Side-chain swaps in an antibody Fv directed at a DUF4296 protein

The chemical problem at this site was to cover aromatic and aliphatic side chains while accommodating the lysines and acidic residues scattered among them. The target was a DUF4296 domain-containing protein from Ignavibacteria, possibly a single domain of it, and the site was mostly helical. All structures and binding effects described here were predicted computationally, and none is an experimental finding.

Target sequence: MKPVKKDSKIILCSLILLFFSLSCNKNKLSEDVAVKVYVEKIVVEEKYATQPDSIVFYKSKIFSKYNTSEEALKLFMYDLGFKSEFWNNFFKKADEYLIQLKKDRVID

Starting Fv: VH: EVHLVESGGALVKPGGSLKLSCAASGFSIRLYMMSWVRQTPDKRLEWVATIIAGVDLTYYPDSVKGQFTISRDNAKNTLYLQMSSLKSEDTAMYYCSILIYGYLYYWGQGTSVTVSS VL: DVLMTQTPLSLPVSLGDQASISCKSSQSLVASDGTNLLEWYLQKPGQSPKLLVYKASNRFSGVPDRFSGSGSGTDFTLKISRVEAEDLGTYYCFQSYNILRAFGGGTKLEIK

Predicted starting complex, target first:
């Protein structure tokens, strides 16, 4: 029995697991961060509605600031659809943050 | 002050299509989750669509999934409901609403859709 | 999906009577923080529905204290201690627990 065949399967499985681990770890969002990213994103889209280049620029700054991506946010929010209590808590927190930004005159 | 005005309701034949509009003033629809709710002639209320602010996520009950499409035009501050393959069961007053804290907080006056031969 | 069962469907009263409306859900509406994600809406004749009670027992702004919401889990009640003419209309319970929202069948409060 050749050990090479067994070692190749083990190595391939290890590389696949390592790849998934690196992807998952980089983009995992906590609820509190997801709330901030979500709200700040829609504020930028509102503020720069007529300036597409500014939207692209400032959204990239938000994603860099929180070490995440637009796809990670969309995946997080899609998953909320299957977790009813977290869904309602997320939007409650998002609305509170948005209202606070209005009070602090960060937005109109 | 917040105002929602639905329009586009009509009498249509079964199998027909219709697009409803909800024009908003006094706030930006881009910032809020919005829904369509219908009231059938027997006065029952049914939630039929929700659109999430800022991402392209929409939700529908099984009763209208694949038949209705909720959308918005943020530049026009207007919410839409595209309805296709209309049936007599779709006869209702259609309301749009803004959700705040998850509650149906502001409602429009409604627009009437009648599906009849 | 969450089924919402509301009784009675019609509630004839005399002015000044107490009224009581029941709403039952097919599953618990209790969130992780202990709150009940159930609302009551009132639709007066010729008007759109309006929020009356949220989190099962909290009166919305401007709602008179003769309205009282109670209950937990799957069983909820709305009481009106002394019915006035302005309270006439149709009352709906509504679960905001999950994204697939649902109303109760409605209770029409009307004069005998």

Numbering is sequential along each chain. Binder residues carry the prefix VH or VL, and all others belong to the target. Each variant was made from, and compared with, the working design, meaning the best obtained up to that point.

(1) The binder was changed by VH I52H + VL I99F, and a large impairment of binding was predicted. VH I52 in CDR-H2 had rested against target W87 and F91, and VL I99 in CDR-L3 against W87. The variant could not be placed reliably on the target. A polar imidazole or a bulky phenyl ring may have fitted this aromatic patch poorly, but the two effects could not be separated.

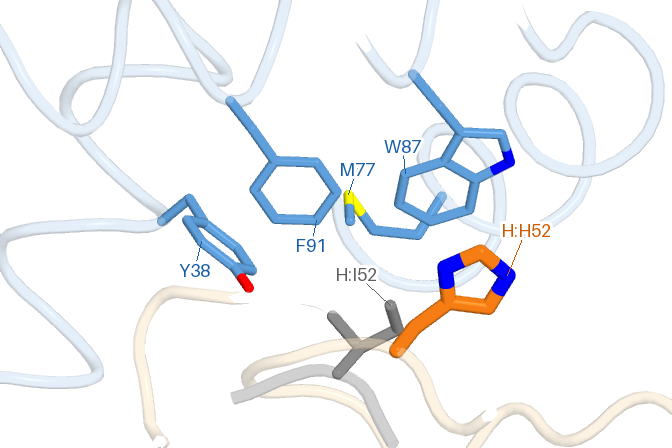
VH I52H near target Y38, M77, W87 and F91, with the old side chain gray, the new one orange and target residues blue. Here and below, any dashes link polar atoms that lie close in one sampled model; only those that persist from model to model count as bonds in the text.

(2) Binding was examined for the VH L57Y variant, and the computed result was a loss relative to the working design. At this CDR-H2 position, tyrosine lay against target M77 and Y78 just as leucine had. The larger ring found no new partner, and the contacts did not explain the loss.

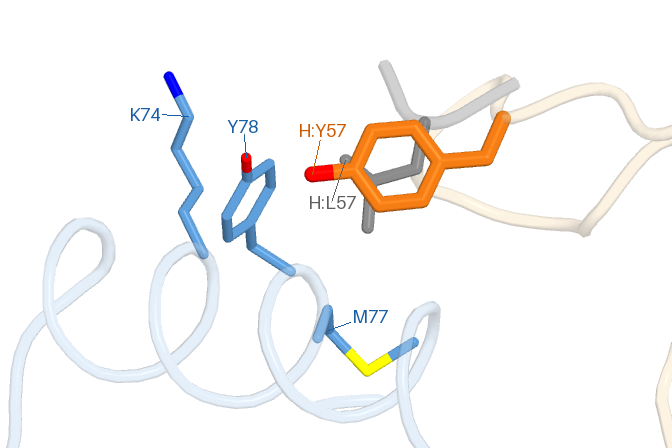
VH L57Y with target K74, M77 and Y78.

(3) Relative to the working design, VL S32R was predicted to favor complex formation. The CDR-L1 serine had offered a backbone hydrogen bond to target E85. Arginine instead formed a salt bridge with E31 and packed against E85 and F86. Its long, positively charged side chain probably suited this acidic edge of the site. The swap was carried forward.

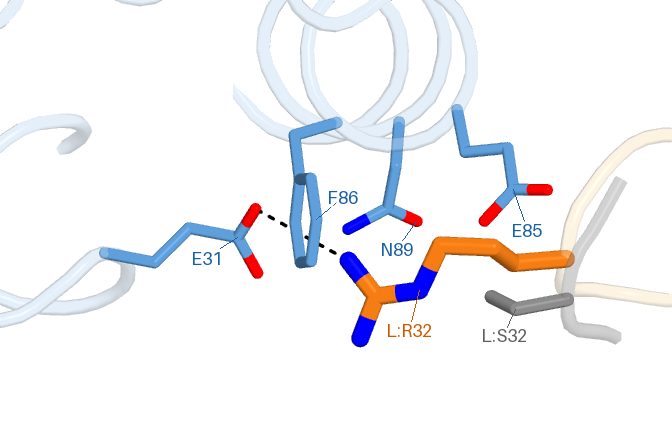
VL S32R with target E31, E85, F86 and N89.

(4) The swap VL I99M brought a large predicted impairment. Methionine retained the contact with target W87 and added packing and a main-chain hydrogen bond at G81. However, three hydrogen bonds disappeared: VH R30 to the E45 backbone, VH Y32 to K102, and the VH Y101 backbone to D95. Compact, branched isoleucine may have seated the Fv better than a longer side chain, a reading also consistent with variant 1.

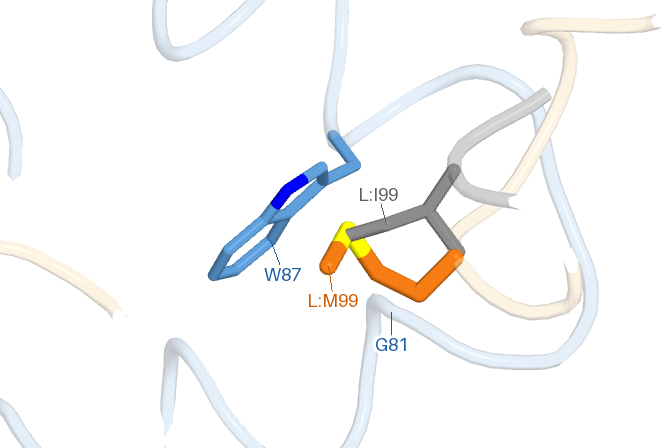
VL I99M with target G81 and W87.

(5) For VH L31I + VH Y101N, modelled binding showed a loss against the working design. In CDR-H1, VH I31 kept target I42, gave up E46, reached A94, D95 and L98, and made a backbone hydrogen bond to Y38. In CDR-H3, tyrosine had engaged D95 and target I99, whereas asparagine only grazed N88 and K92. The Fv shifted, losing hydrogen bonds to E45 and E46. Neither swap could be blamed individually.

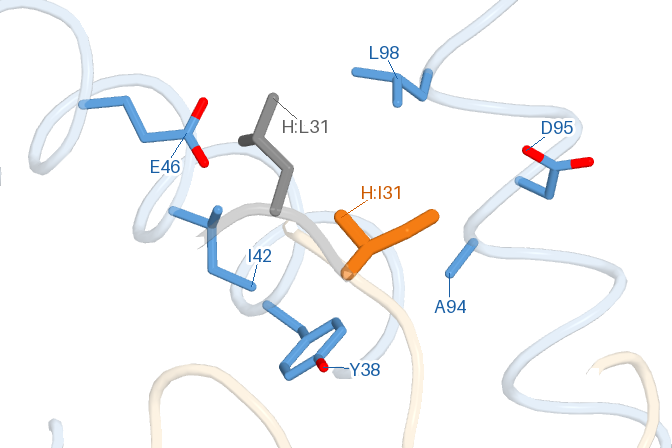
VH L31I with target Y38, I42, E46, A94, D95 and L98.

(6) VL Y97L appeared in the model to disfavor complex formation strongly. The CDR-L3 tyrosine had packed against target E85 and hydrogen-bonded to N88 through its backbone, while leucine merely brushed S84 and E85. The Fv moved, and CDR-H1 lost contacts with E45 and E46. The aromatic ring may therefore have supported the placement of the whole binder.

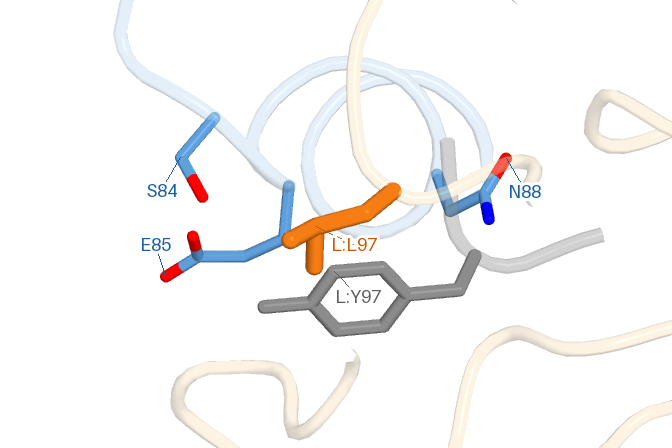
VL Y97L with target S84, E85 and N88.

(7) Introducing VL D33L led to a large impairment of predicted binding. The CDR-L1 aspartate had formed a salt bridge with target K92. Leucine packed against E85 and F86 and made a backbone hydrogen bond to E85, while VL Y97 lost its bond to N88. The added nonpolar contact apparently did not compensate for the missing charge pair.

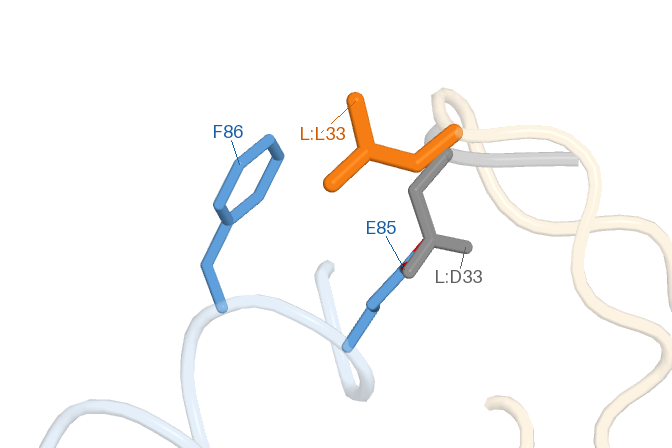
VL D33L with target E85 and F86, the old binder being superposed on the new pose.

(8) When VH L57I was examined, the predicted result was a large loss. Leucine had contacted target M77 in the working design, and isoleucine reached K74 and Y78 as well. Elsewhere, hydrogen bonds to E45 and K102 vanished, as did the packing of VL R32 on E85. Together with variant 2, this suggested that leucine's particular shape mattered more than hydrophobicity alone.

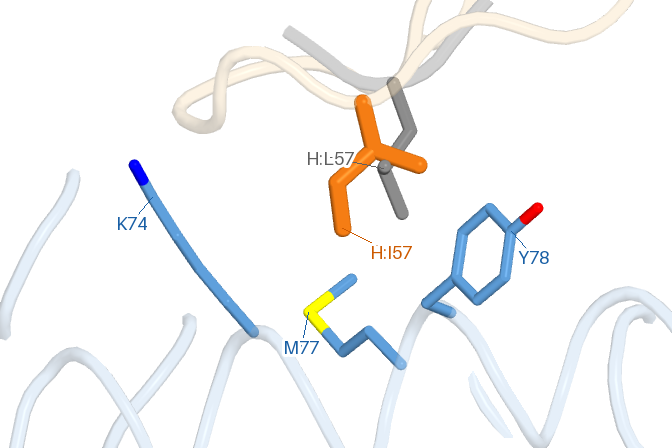
VH L57I with target K74, M77 and Y78.

(9) VL D33P + VL N98A was computed to strongly disfavor complex formation, and no dependable bound arrangement emerged. Proline removed the carboxylate that had paired with target K92 and may also have constrained CDR-L1. Alanine replaced a CDR-L3 asparagine that had only skimmed S84. The outcome agreed with variant 7, but could not be assigned to either swap.

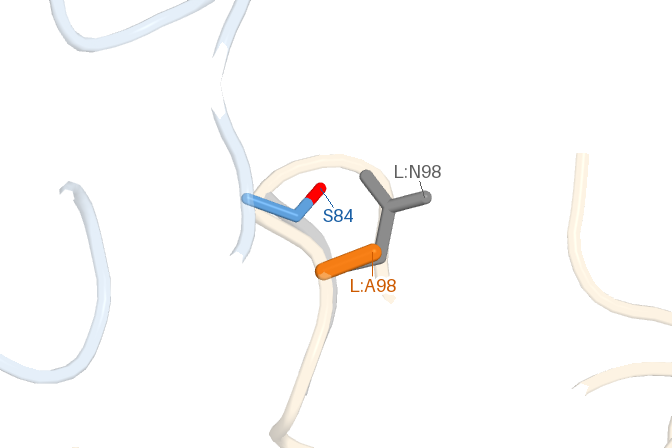
VL N98A with target S84, the variant being superposed on the earlier design's pose.

(10) The binder was changed by VL N98D, and enhanced binding was predicted. A marginal contact with target S84 became a hydrogen bond from the aspartate's backbone. The Fv shifted: VH Y32 exchanged its hydrogen bond to K102 for one to D95, VH Y101 lost its bond to D95, and VH V55 reached L73. The carboxylate formed no salt bridge, so it may have acted through the positioning of CDR-L3. The swap was retained.

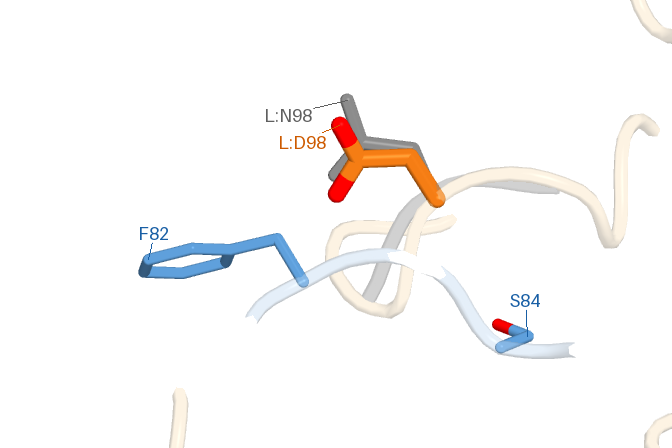
VL N98D with target F82 and S84, the old binder being superposed on the new pose.

(11) For the VL S96G variant, computed binding was roughly at parity with the working design. This CDR-L3 position hydrogen-bonded to target S84 through its backbone, which glycine could also do, so the hydroxyl seemed dispensable. VH Y32 lost its bond to D95 without evident cost. The working design kept serine.

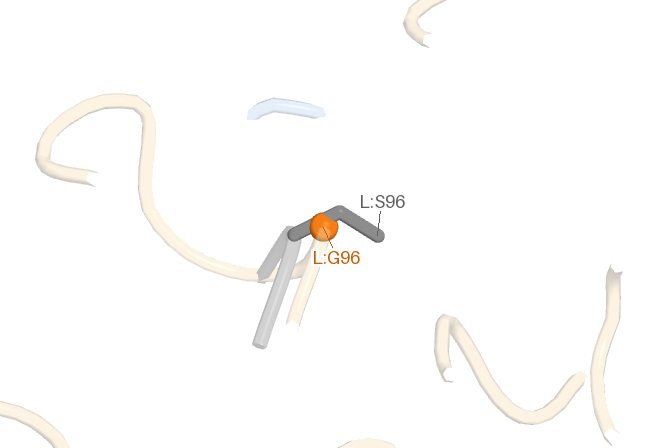
VL S96G, with no target residue near enough to be drawn.

(12) In the prediction, VH D56G + VH Y101N favored complex formation. At VH 56 in CDR-H2, aspartate and glycine alike had only slight contact with target K74. VH Y101 had packed against K92, whereas asparagine just grazed N88. VH Y32 gained packing on Y38 and A94, VH R30 moved from I42 to L98, and VH I52 left F91. Smaller side chains may have let CDR-H1 settle differently, although VH Y101N had also been part of the loss in variant 5 and neither swap was tested alone. Both were carried forward.

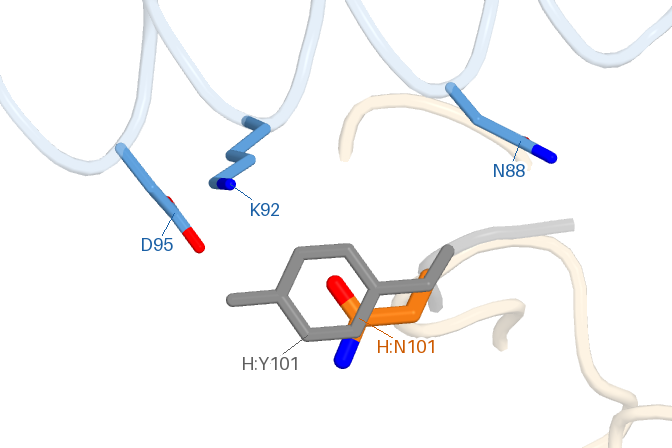
VH Y101N with target N88, K92 and D95.

(13) The reversion VL D98N was followed by a large predicted impairment. The backbone hydrogen bond to target S84 gave way to faint contacts with F82 and S84. VH R30 gained a salt bridge with E46, but VH Y32 lost its packing on Y38 and F91. The advantage of aspartate over asparagine thus held in a second background.

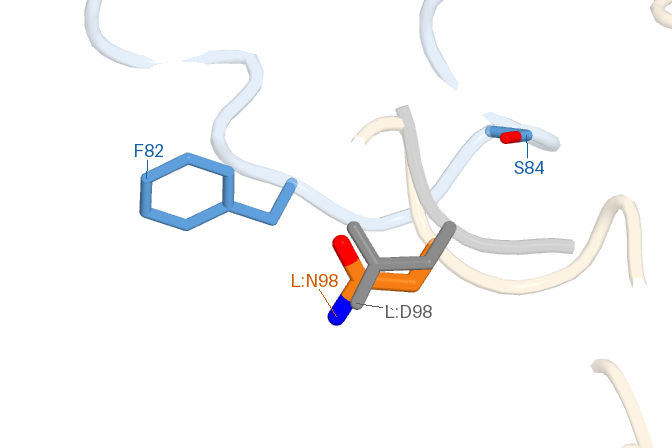
VL D98N with target F82 and S84.

(14) Binding of VH A53D + VL Y97L was modelled as far below that of the working design. Both positions kept their backbone hydrogen bonds, VH 53 in CDR-H2 to target Y38 and VL 97 to S84. VH Y32, however, no longer packed against Y38, A94 or D95. Because VL Y97L had already been unfavorable alone, the effect of the new aspartate remained unknown.

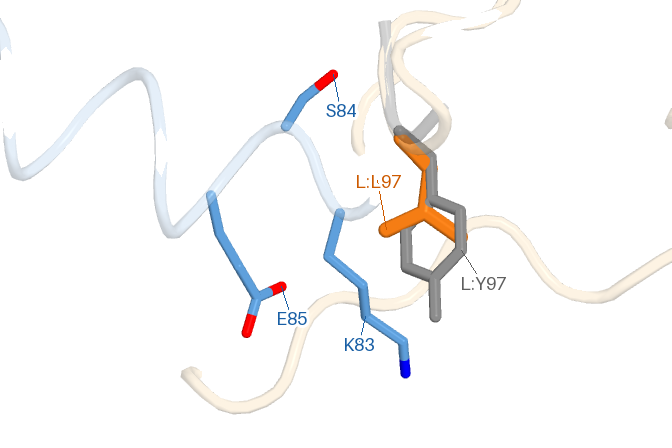
VL Y97L, from the double swap, with target K83, S84 and E85.

(15) On its own, VL Y97L was again predicted to disfavor complex formation strongly. Tyrosine had made backbone hydrogen bonds with target S84, and the leucine variant yielded no reliable pose. Those bonds did not directly involve the ring, so its role was plausibly to hold CDR-L3 in shape.

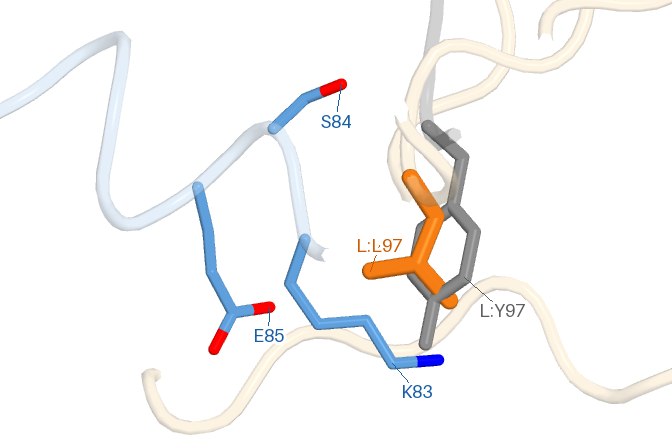
VL Y97L with target K83, S84 and E85.

The best design overall was variant 12, which carried VH D56G + VH Y101N + VL S32R + VL N98D. Its predicted binding was far better than that of the starting Fv, and its interface was modelled with confidence.

Final Fv: VH: EVHLVESGGALVKPGGSLKLSCAASGFSIRLYMMSWVRQTPDKRLEWVATIIAGVGLTYYPDSVKGQFTISRDNAKNTLYLQMSSLKSEDTAMYYCSILINGYLYYWGQGTSVTVSS VL: DVLMTQTPLSLPVSLGDQASISCKSSQSLVARDGTNLLEWYLQKPGQSPKLLVYKASNRFSGVPDRFSGSGSGTDFTLKISRVEAEDLGTYYCFQSYDILRAFGGGTKLEIK

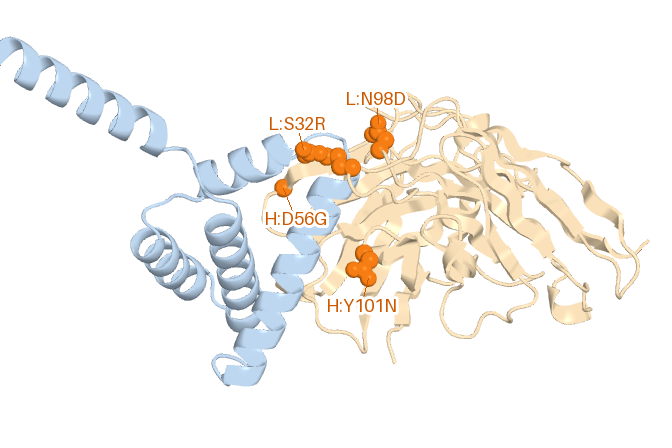
The whole final complex, with the target pale blue, the binder pale orange and side chains differing from the start as orange spheres.

Taken together, the predictions favored nonpolar coverage of the target's helices. In the final model, aromatic VH Y32 lay against Y38, F91, A94 and D95, and VH M33 against F91. Aliphatic VH I52, VH V55, VH L57 and VL I99 between them covered L73, M77, Y78, F82 and W87. Of these, VH 57 preferred leucine and VL 99 isoleucine over the alternatives tried. Smaller residues at VH 56 and VH 101 were favored as a pair.

The polar contacts relied largely on the binder's backbone, with VH A53 and VH G54 bonding to target Y38 and K41, and VL 96 to 99 converging on S84. Around that serine, the predictions favored tyrosine at VL 97 and aspartate at VL 98, while tolerating glycine at VL 96. They also favored arginine at VL 32, beside target E85 and F86, and retention of aspartate at VL 33. They weighed against replacing that aspartate with a nonpolar residue, removing the VL 97 ring or returning VL 98 to asparagine. They also disfavored several swaps that added local contacts while disturbing those elsewhere in the interface.